# Fitting a minibinder to a basic patch and a greasy one

How can one small protein satisfy both a cluster of positive charges and a stretch of exposed hydrophobic side chains? That is the problem posed by this site on a pyridoxamine 5'-phosphate oxidase N-terminal domain-containing protein from Acidobacteriota. The binder has 66 residues, forming two helices joined by an acidic loop. All structures and effects on binding here are computed, so treat them as plausible guesses rather than measurements.

Target sequence: MSNPMPPEIHGQKYICLTTFRKSGAGVSTPVWFGEDAGKVYVMTRSDSGKYKRLRNNPQVQIAACTIRGKIKGPQFPATVRILPSEDWLHAKQTIHRKYWLARVPFLWSKNNVYLEIVVRDTQTS

Starting binder: SEEQEEIASFVYLYLLDQMDVHLNRRNGGGDGDDDDEEEEERLRRYYRRPMDRVLDIMEEIMRRLA

Here is the predicted structure of the unmutated complex.
Amino acid sequence: MSNPMPPEIHGQKYICLTTFRKSGAGVSTPVWFGEDAGKVYVMTRSDSGKYKRLRNNPQVQIAACTIRGKIKGPQFPATVRILPSEDWLHAKQTIHRKYWLARVPFLWSKNNVYLEIVVRDTQTS
Amino acid sequence: SEEQEEIASFVYLYLLDQMDVHLNRRNGGGDGDDDDEEEEERLRRYYRRPMDRVLDIMEEIMRRLA
């Protein structure tokens, strides 16, 4: 059974994704995201700093934000899985459903990878 | 409008992602052991104002085209 999407994230246009350096310092950036079955999907480049940080530490925080990165709600700890290529089509479709300009072909490059983000399991309550 | 906001957000987020790639390449692309975190953060803060102005300009252009 998948974890429920926090209502503060569900339906939002942007999230601020915070990835962490080896030192523990956070680096935050607004991103487009898709959602399906309680999971968040994000596209990034394999040569980005955020991808490098995720390879070292898949624990992140997400929060709803404005396009300029102004936080609109609570921070949620979450875990990122870097998706294998067989799962990319599903992830891409969740994003394309939400943002029609994401369908433009130049967003398709060989350096694009997809992330699956799940808010930390809350069943411990 | 929604279309104008989506166009502006697309360009802005694309440029932010390109900046993240650039800053990562500036660090040499290793596993982060050699990263200059303070300099990278300084550069991110330095570029924040120009990036905000890019978004302002794009929103103004979109308003004039409507």

Each variant is made from the best design so far, the incumbent, and its changes carry forward only if it takes that place. Residues belong to the binder unless marked as the target's.

## The hydrophobic face of helix 1

Q: Ser9 hydrogen-bonds to target Tyr14, while Leu13 nestles among target Tyr14, Pro30, Val31, Trp32 and Ile67. Do S9W and L13H disrupt association with the target?

A: Yes, predicted association is severely disrupted, and no reliable binding arrangement emerges. Crowding by tryptophan or burial of polar histidine could be responsible.

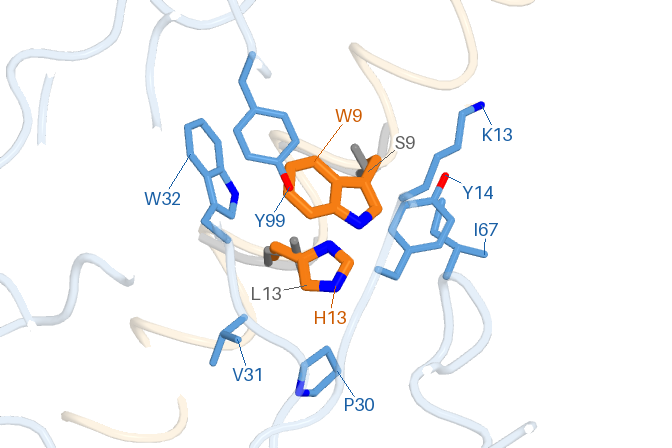
S9W and L13H (old side chains gray, new ones orange) with target Tyr14, Pro30, Trp32 and Ile67 in blue. The close-ups each come from a single predicted structure, whose polar contacts are dashed; the discussion ignores those that don't recur across predictions.

Q: Phe10 rests against target Trp32, Leu101 and Leu107; farther along the helix, Asn27 grazes target Lys52. How does a variant with F10W and N27Q compare with the incumbent?

A: It probably underperforms. Both new residues keep the old partners, so the contacts do not explain the decline.

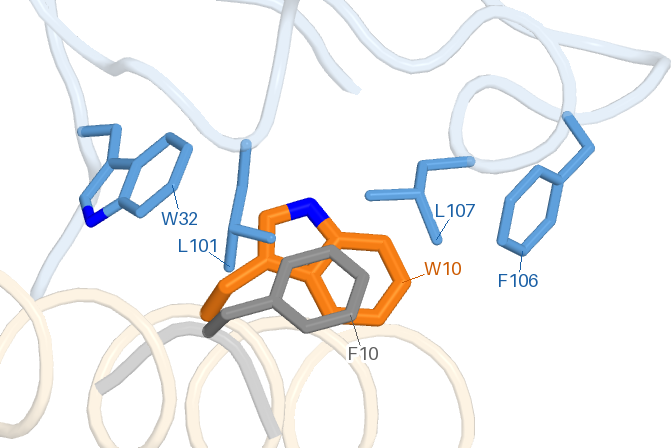
F10W beside target Trp32, Leu101 and Leu107.

## Helix 2 and target Arg21

Q: Glu41 forms a salt bridge with target Arg21. Which way does E41D shift affinity?

A: Upward; predicted affinity rises, and this variant becomes the incumbent. Asp41 keeps the bridge, and its shorter side chain may sacrifice less freedom in forming it.

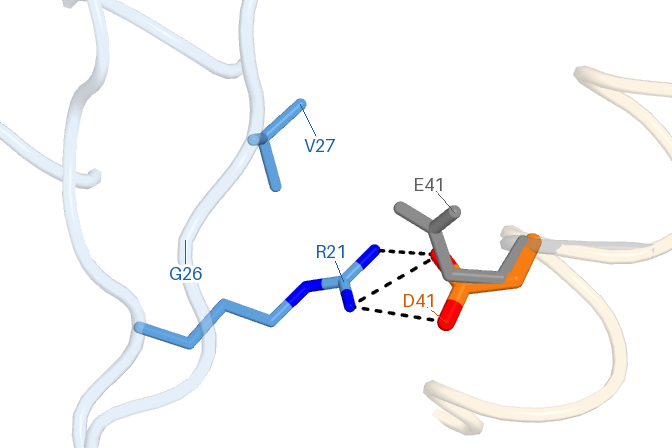
E41D near target Arg21 and Val27.

Q: Glu37 lies against target Arg21 and hydrogen-bonds to target Ser23, while Glu40 pairs with target Arg21 and Arg53. Do E37P and E40D weaken the interaction?

A: Yes, the modelled interaction weakens. The links from these positions to target Ser23 and Arg53 disappear, as do loop salt bridges to target Lys22 and Lys52. Aspartate may lack the reach, or proline may redirect the loop.

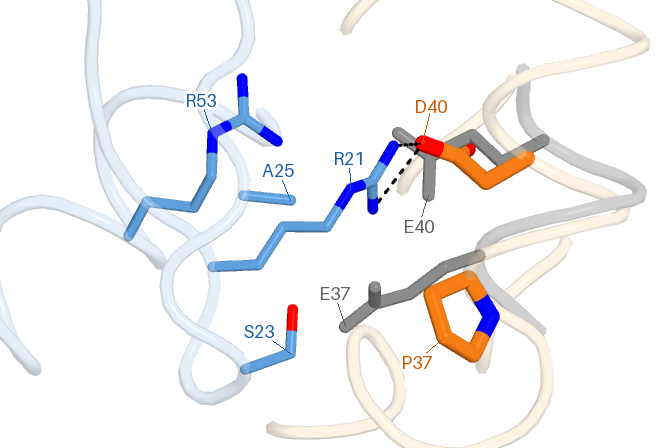
E37P and E40D with target Arg21, Ser23 and Arg53.

Q: Asp41 pairs with target Arg21. Does D41I disrupt association?

A: Yes, the predicted disruption is large. Ile41 only brushes the arginine, and loop bridges to target Lys22 and Lys52 are lost. Although Glu37 now bridges to target Arg21, it apparently cannot replace an acid at position 41.

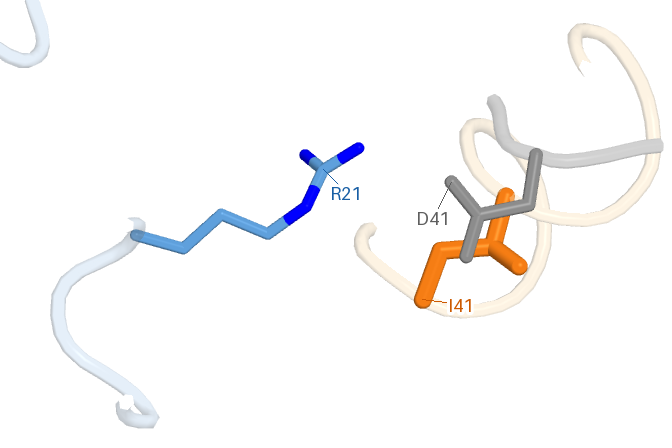
D41I beside target Arg21.

Q: Loop residue Gly30 skims target Lys52 and Arg55, Glu37 contacts target Arg21 and Ser23, and Asp41 bridges to that same Arg21. How do G30D, E37N and D41Y fare against the incumbent?

A: The variant probably underperforms by a wide margin. Asp30 gains a salt bridge to target Arg55, but Asn37 loses steady contact and Tyr41 makes only glancing ones. The losses around target Arg21 plausibly outweigh the gain.

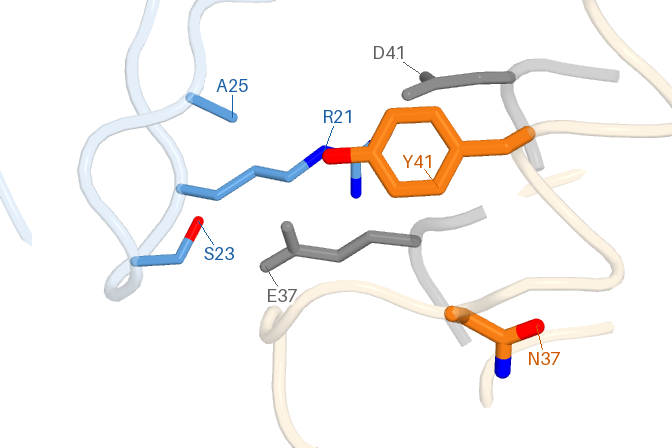
D41Y and E37N with target Arg21, Ser23 and Ala25.

## Contacts along both helices

Q: Leu13, on helix 1, fills the target's hydrophobic patch around Pro30 and Trp32. Which way does L13V move affinity?

A: Downward; affinity is expected to drop. Val13 scarcely reaches target Pro30, Trp32 and Ile67, suggesting that this position needs length as well as hydrophobicity.

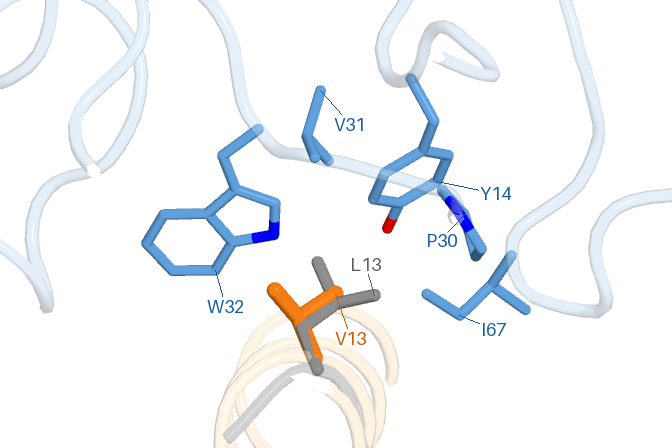
L13V among target Tyr14, Pro30, Val31, Trp32 and Ile67.

Q: Gly29, in the loop, has no lasting target contact, while Glu40 on helix 2 bridges target Arg21 and Arg53. Do G29Q and E40L weaken the interaction?

A: Yes, the prediction is far worse, and the binder cannot be placed with confidence. Leucine cannot form salt bridges, a likely cause, though losing a flexible glycine may also matter.

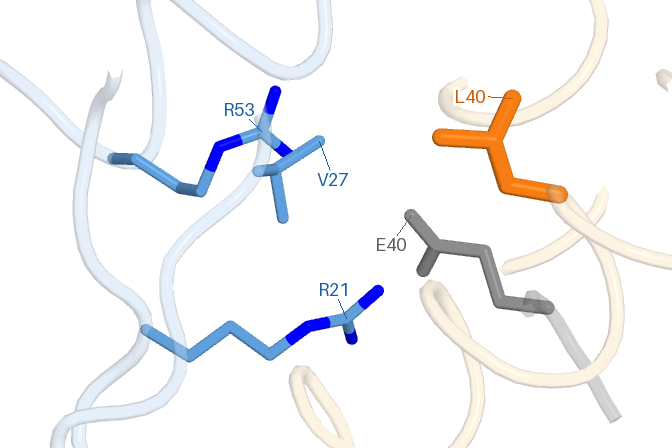
E40L with target Arg21, Val27 and Arg53.

Q: Asn24, late in helix 1, lies against target Ser48 and Gly49 and hydrogen-bonds to the target's Lys52 and Asp47 backbone. Does N24T disrupt association?

A: Yes, computed association suffers badly. Thr24 bonds to the backbone of target Gly49 instead, and loop links to target Lys22 and Asn56 vanish. A short hydroxyl side chain probably cannot reproduce the amide's hydrogen-bond network.

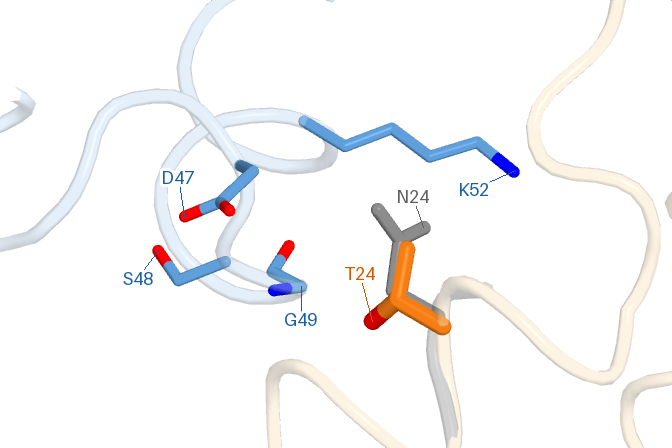
N24T near target Asp47, Ser48, Gly49 and Lys52.

Q: Neither the binder's own Tyr14, on helix 1, nor Met51, on helix 2, steadily touches the target. How do Y14Q and M51I compare with the incumbent?

A: The variant probably outperforms it, and both changes carry forward. Gln14 and Phe10 now meet target Trp108, although some polar contacts elsewhere are lost. The added packing may explain the gain, but Ile51 could also help from within the binder.

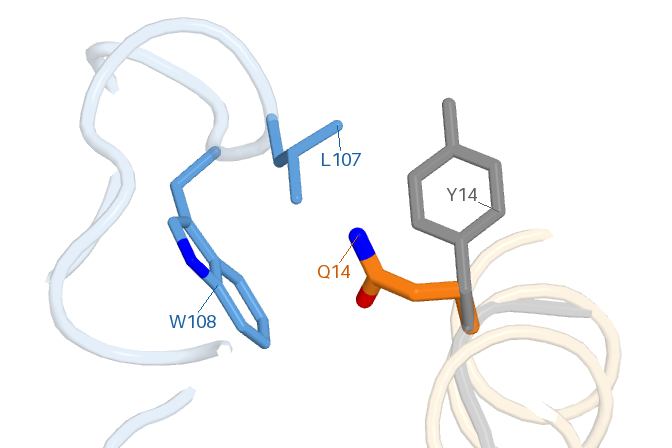
Y14Q beside target Leu107 and Trp108.

Q: Val21, on helix 1, sits against target Arg45, Asp47 and Ser48. In which direction does V21T shift affinity?

A: Neither; predicted affinity is about the same, and the incumbent stays. Thr21 retains only target Asp47, but Asp17 gains contact with target Arg45 and Asp33 bridges to target Lys22, perhaps compensating.

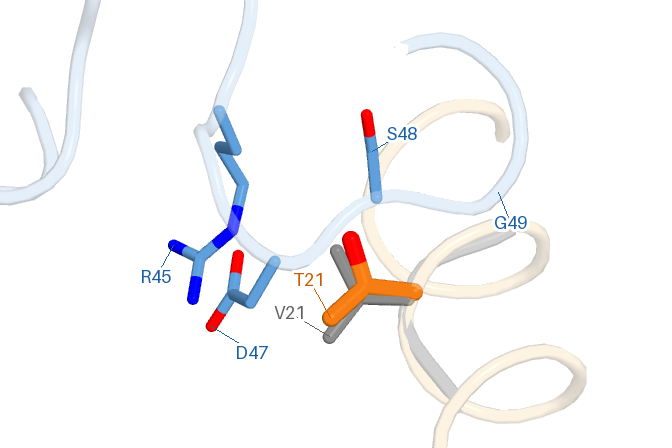
V21T with target Arg45, Asp47 and Ser48.

Q: Gln14 touches target Trp108, and Asp41 pairs with target Arg21. Asp20, on helix 1, bonds to the backbone of target Gly49 and Lys50 and bridges to target Arg53. Do Q14F, D20E and D41Y weaken the interaction?

A: Yes, the modelled interaction weakens sharply. Phe14 and Tyr41 find no steady partners, while Glu20 keeps the salt bridge but trades the backbone bonds for contact with target Thr29. Any of these losses could contribute.

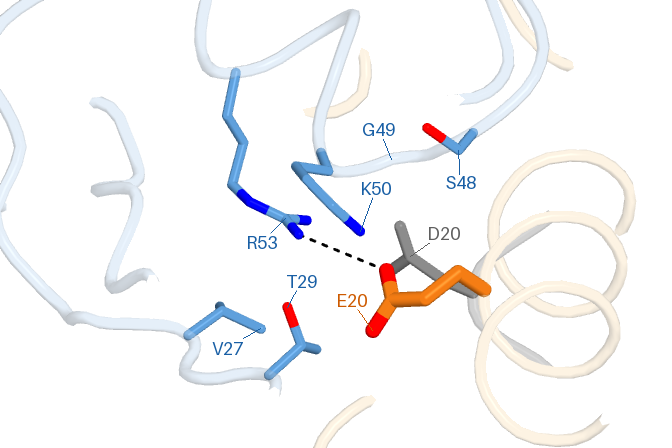
D20E among target Thr29, Gly49, Lys50 and Arg53.

## The loop and the helix flanks

Q: On helix 1, Tyr12 leans on target Ile67 and Arg68, and Asp17 pairs with target Lys50. Loop residue Asp34 grazes target Ser23. Do Y12L, D17W and D34S disrupt association?

A: Yes, heavy disruption is predicted. Leu12 keeps its partners and Ser34 has none. Trp17 spreads over target Met43, Thr44, Arg45 and Trp108, while Gln14 loses that tryptophan. The new packing may not repay the lost salt bridge, though no change is tested alone.

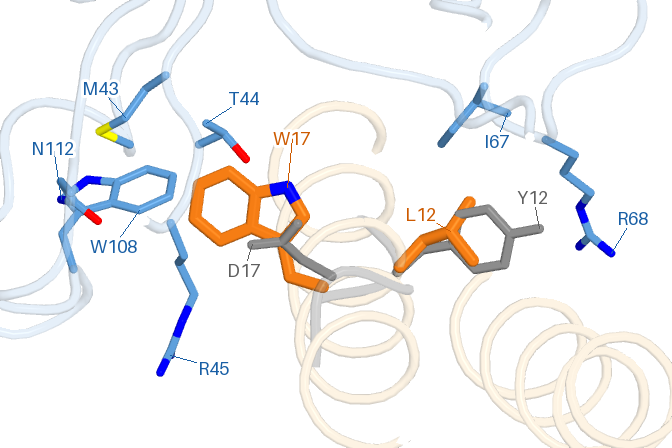
D17W and Y12L with target Met43, Arg45, Ile67, Arg68 and Trp108.

Q: Asp34 makes only fleeting contact with target Ser23. How does D34A compare with the incumbent?

A: It probably matches it and is not kept. Ala34 has no stable target contact, suggesting that this particular loop charge contributes little.

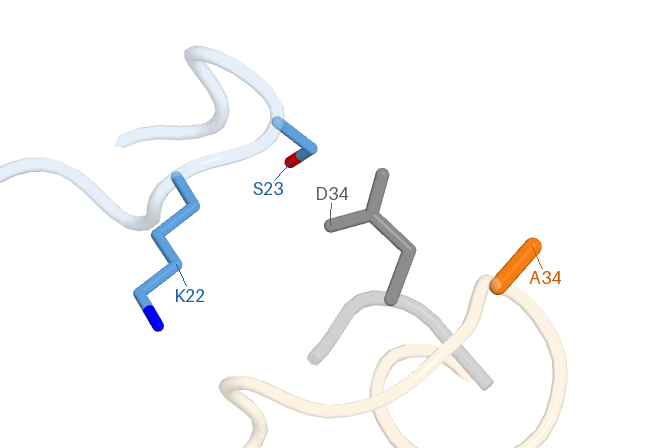
D34A near target Lys22 and Ser23.

Q: In the incumbent, Ser9 hydrogen-bonds to target Tyr14 and Trp32. Arg44, on helix 2, touches target Val27 and sits near the like charges of target Arg21 and Arg53. Which way do S9F and R44D shift affinity?

A: Downward; predicted affinity drops steeply. Asp44 forms no salt bridge and hardly reaches target Val27. Phe9 enters Leu13's patch, and Leu13 loses target Tyr14 and Pro30. Crowding would also fit the S9W variant, but neither isolates position 9.

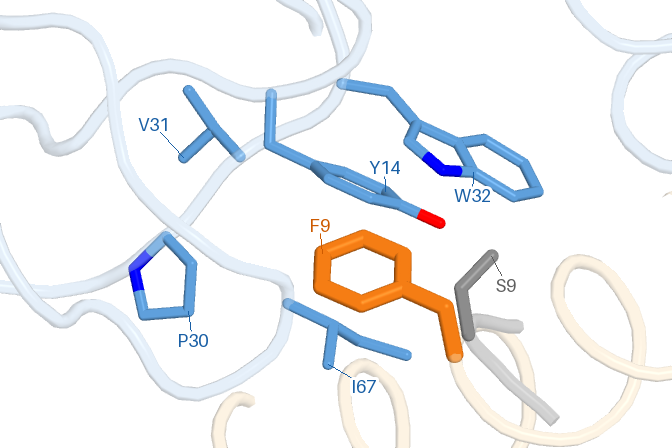
S9F among target Tyr14, Pro30, Val31, Trp32 and Ile67.

Q: Glu3, early in helix 1, brushes target Trp100, while Val54 and Met62 on helix 2 make no steady target contact. Do E3D, V54I and M62F weaken the interaction?

A: No, the predicted interaction tightens, making this variant the incumbent. Asp3 hydrogen-bonds to target Trp100, Glu5 bonds to target Tyr14, and Asp31 engages target Lys22. Ile54 and Phe62 remain off the interface but might steady the fold, so credit belongs to the set.

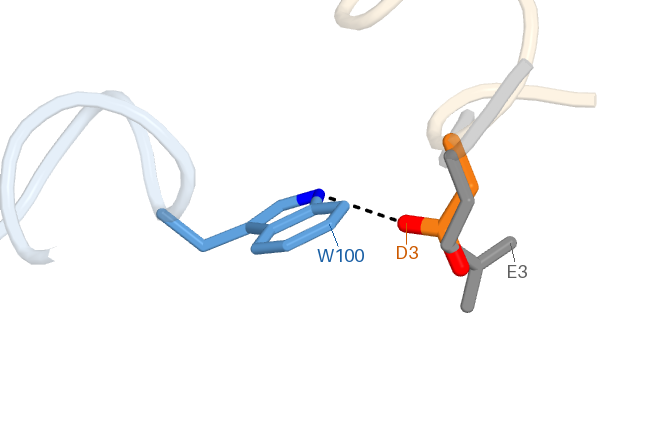
E3D beside target Trp100.

## The whole interface

The best design carries E3D, Y14Q, E41D, M51I, V54I and M62F. It is predicted to be far better than the starting binder, with a confidently modelled interface.

Final binder: SEDQEEIASFVYLQLLDQMDVHLNRRNGGGDGDDDDEEEEDRLRRYYRRPIDRILDIMEEIFRRLA

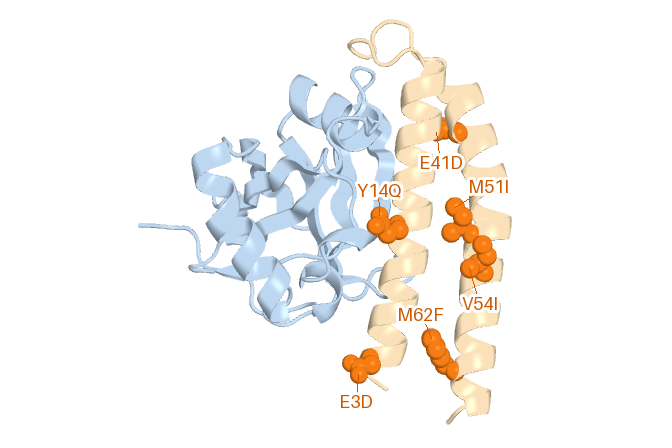
The final complex, with the target pale blue, the binder pale orange and side chains that differ from the start as orange spheres.

The predictions favor a hydrophobic anchor on helix 1: Phe10 against target Trp32, Leu101, Leu107 and Trp108, and Leu13 reaching target Pro30 and its neighbors. Around it, the best design uses small, hydrogen-bonding Ser9, along with Asp3 and Gln14, though these were tested only in combinations.

At the basic patch, they favor precisely placed polar groups: Asp17 for target Lys50, Asp20 and Asn24 for the nearby target backbone, Glu40 for target Arg21 and Arg53, and a short acid at position 41. Single changes support Leu13, Asn24 and Asp41 most directly, while positions 21 and 34 show some tolerance.

They argue against shortening Leu13, swapping Asn24 for threonine or removing the acids facing target Arg21. More tentatively, they disfavor bulky aromatics at positions 9 and 17, where extra packing can come at the cost of existing contacts.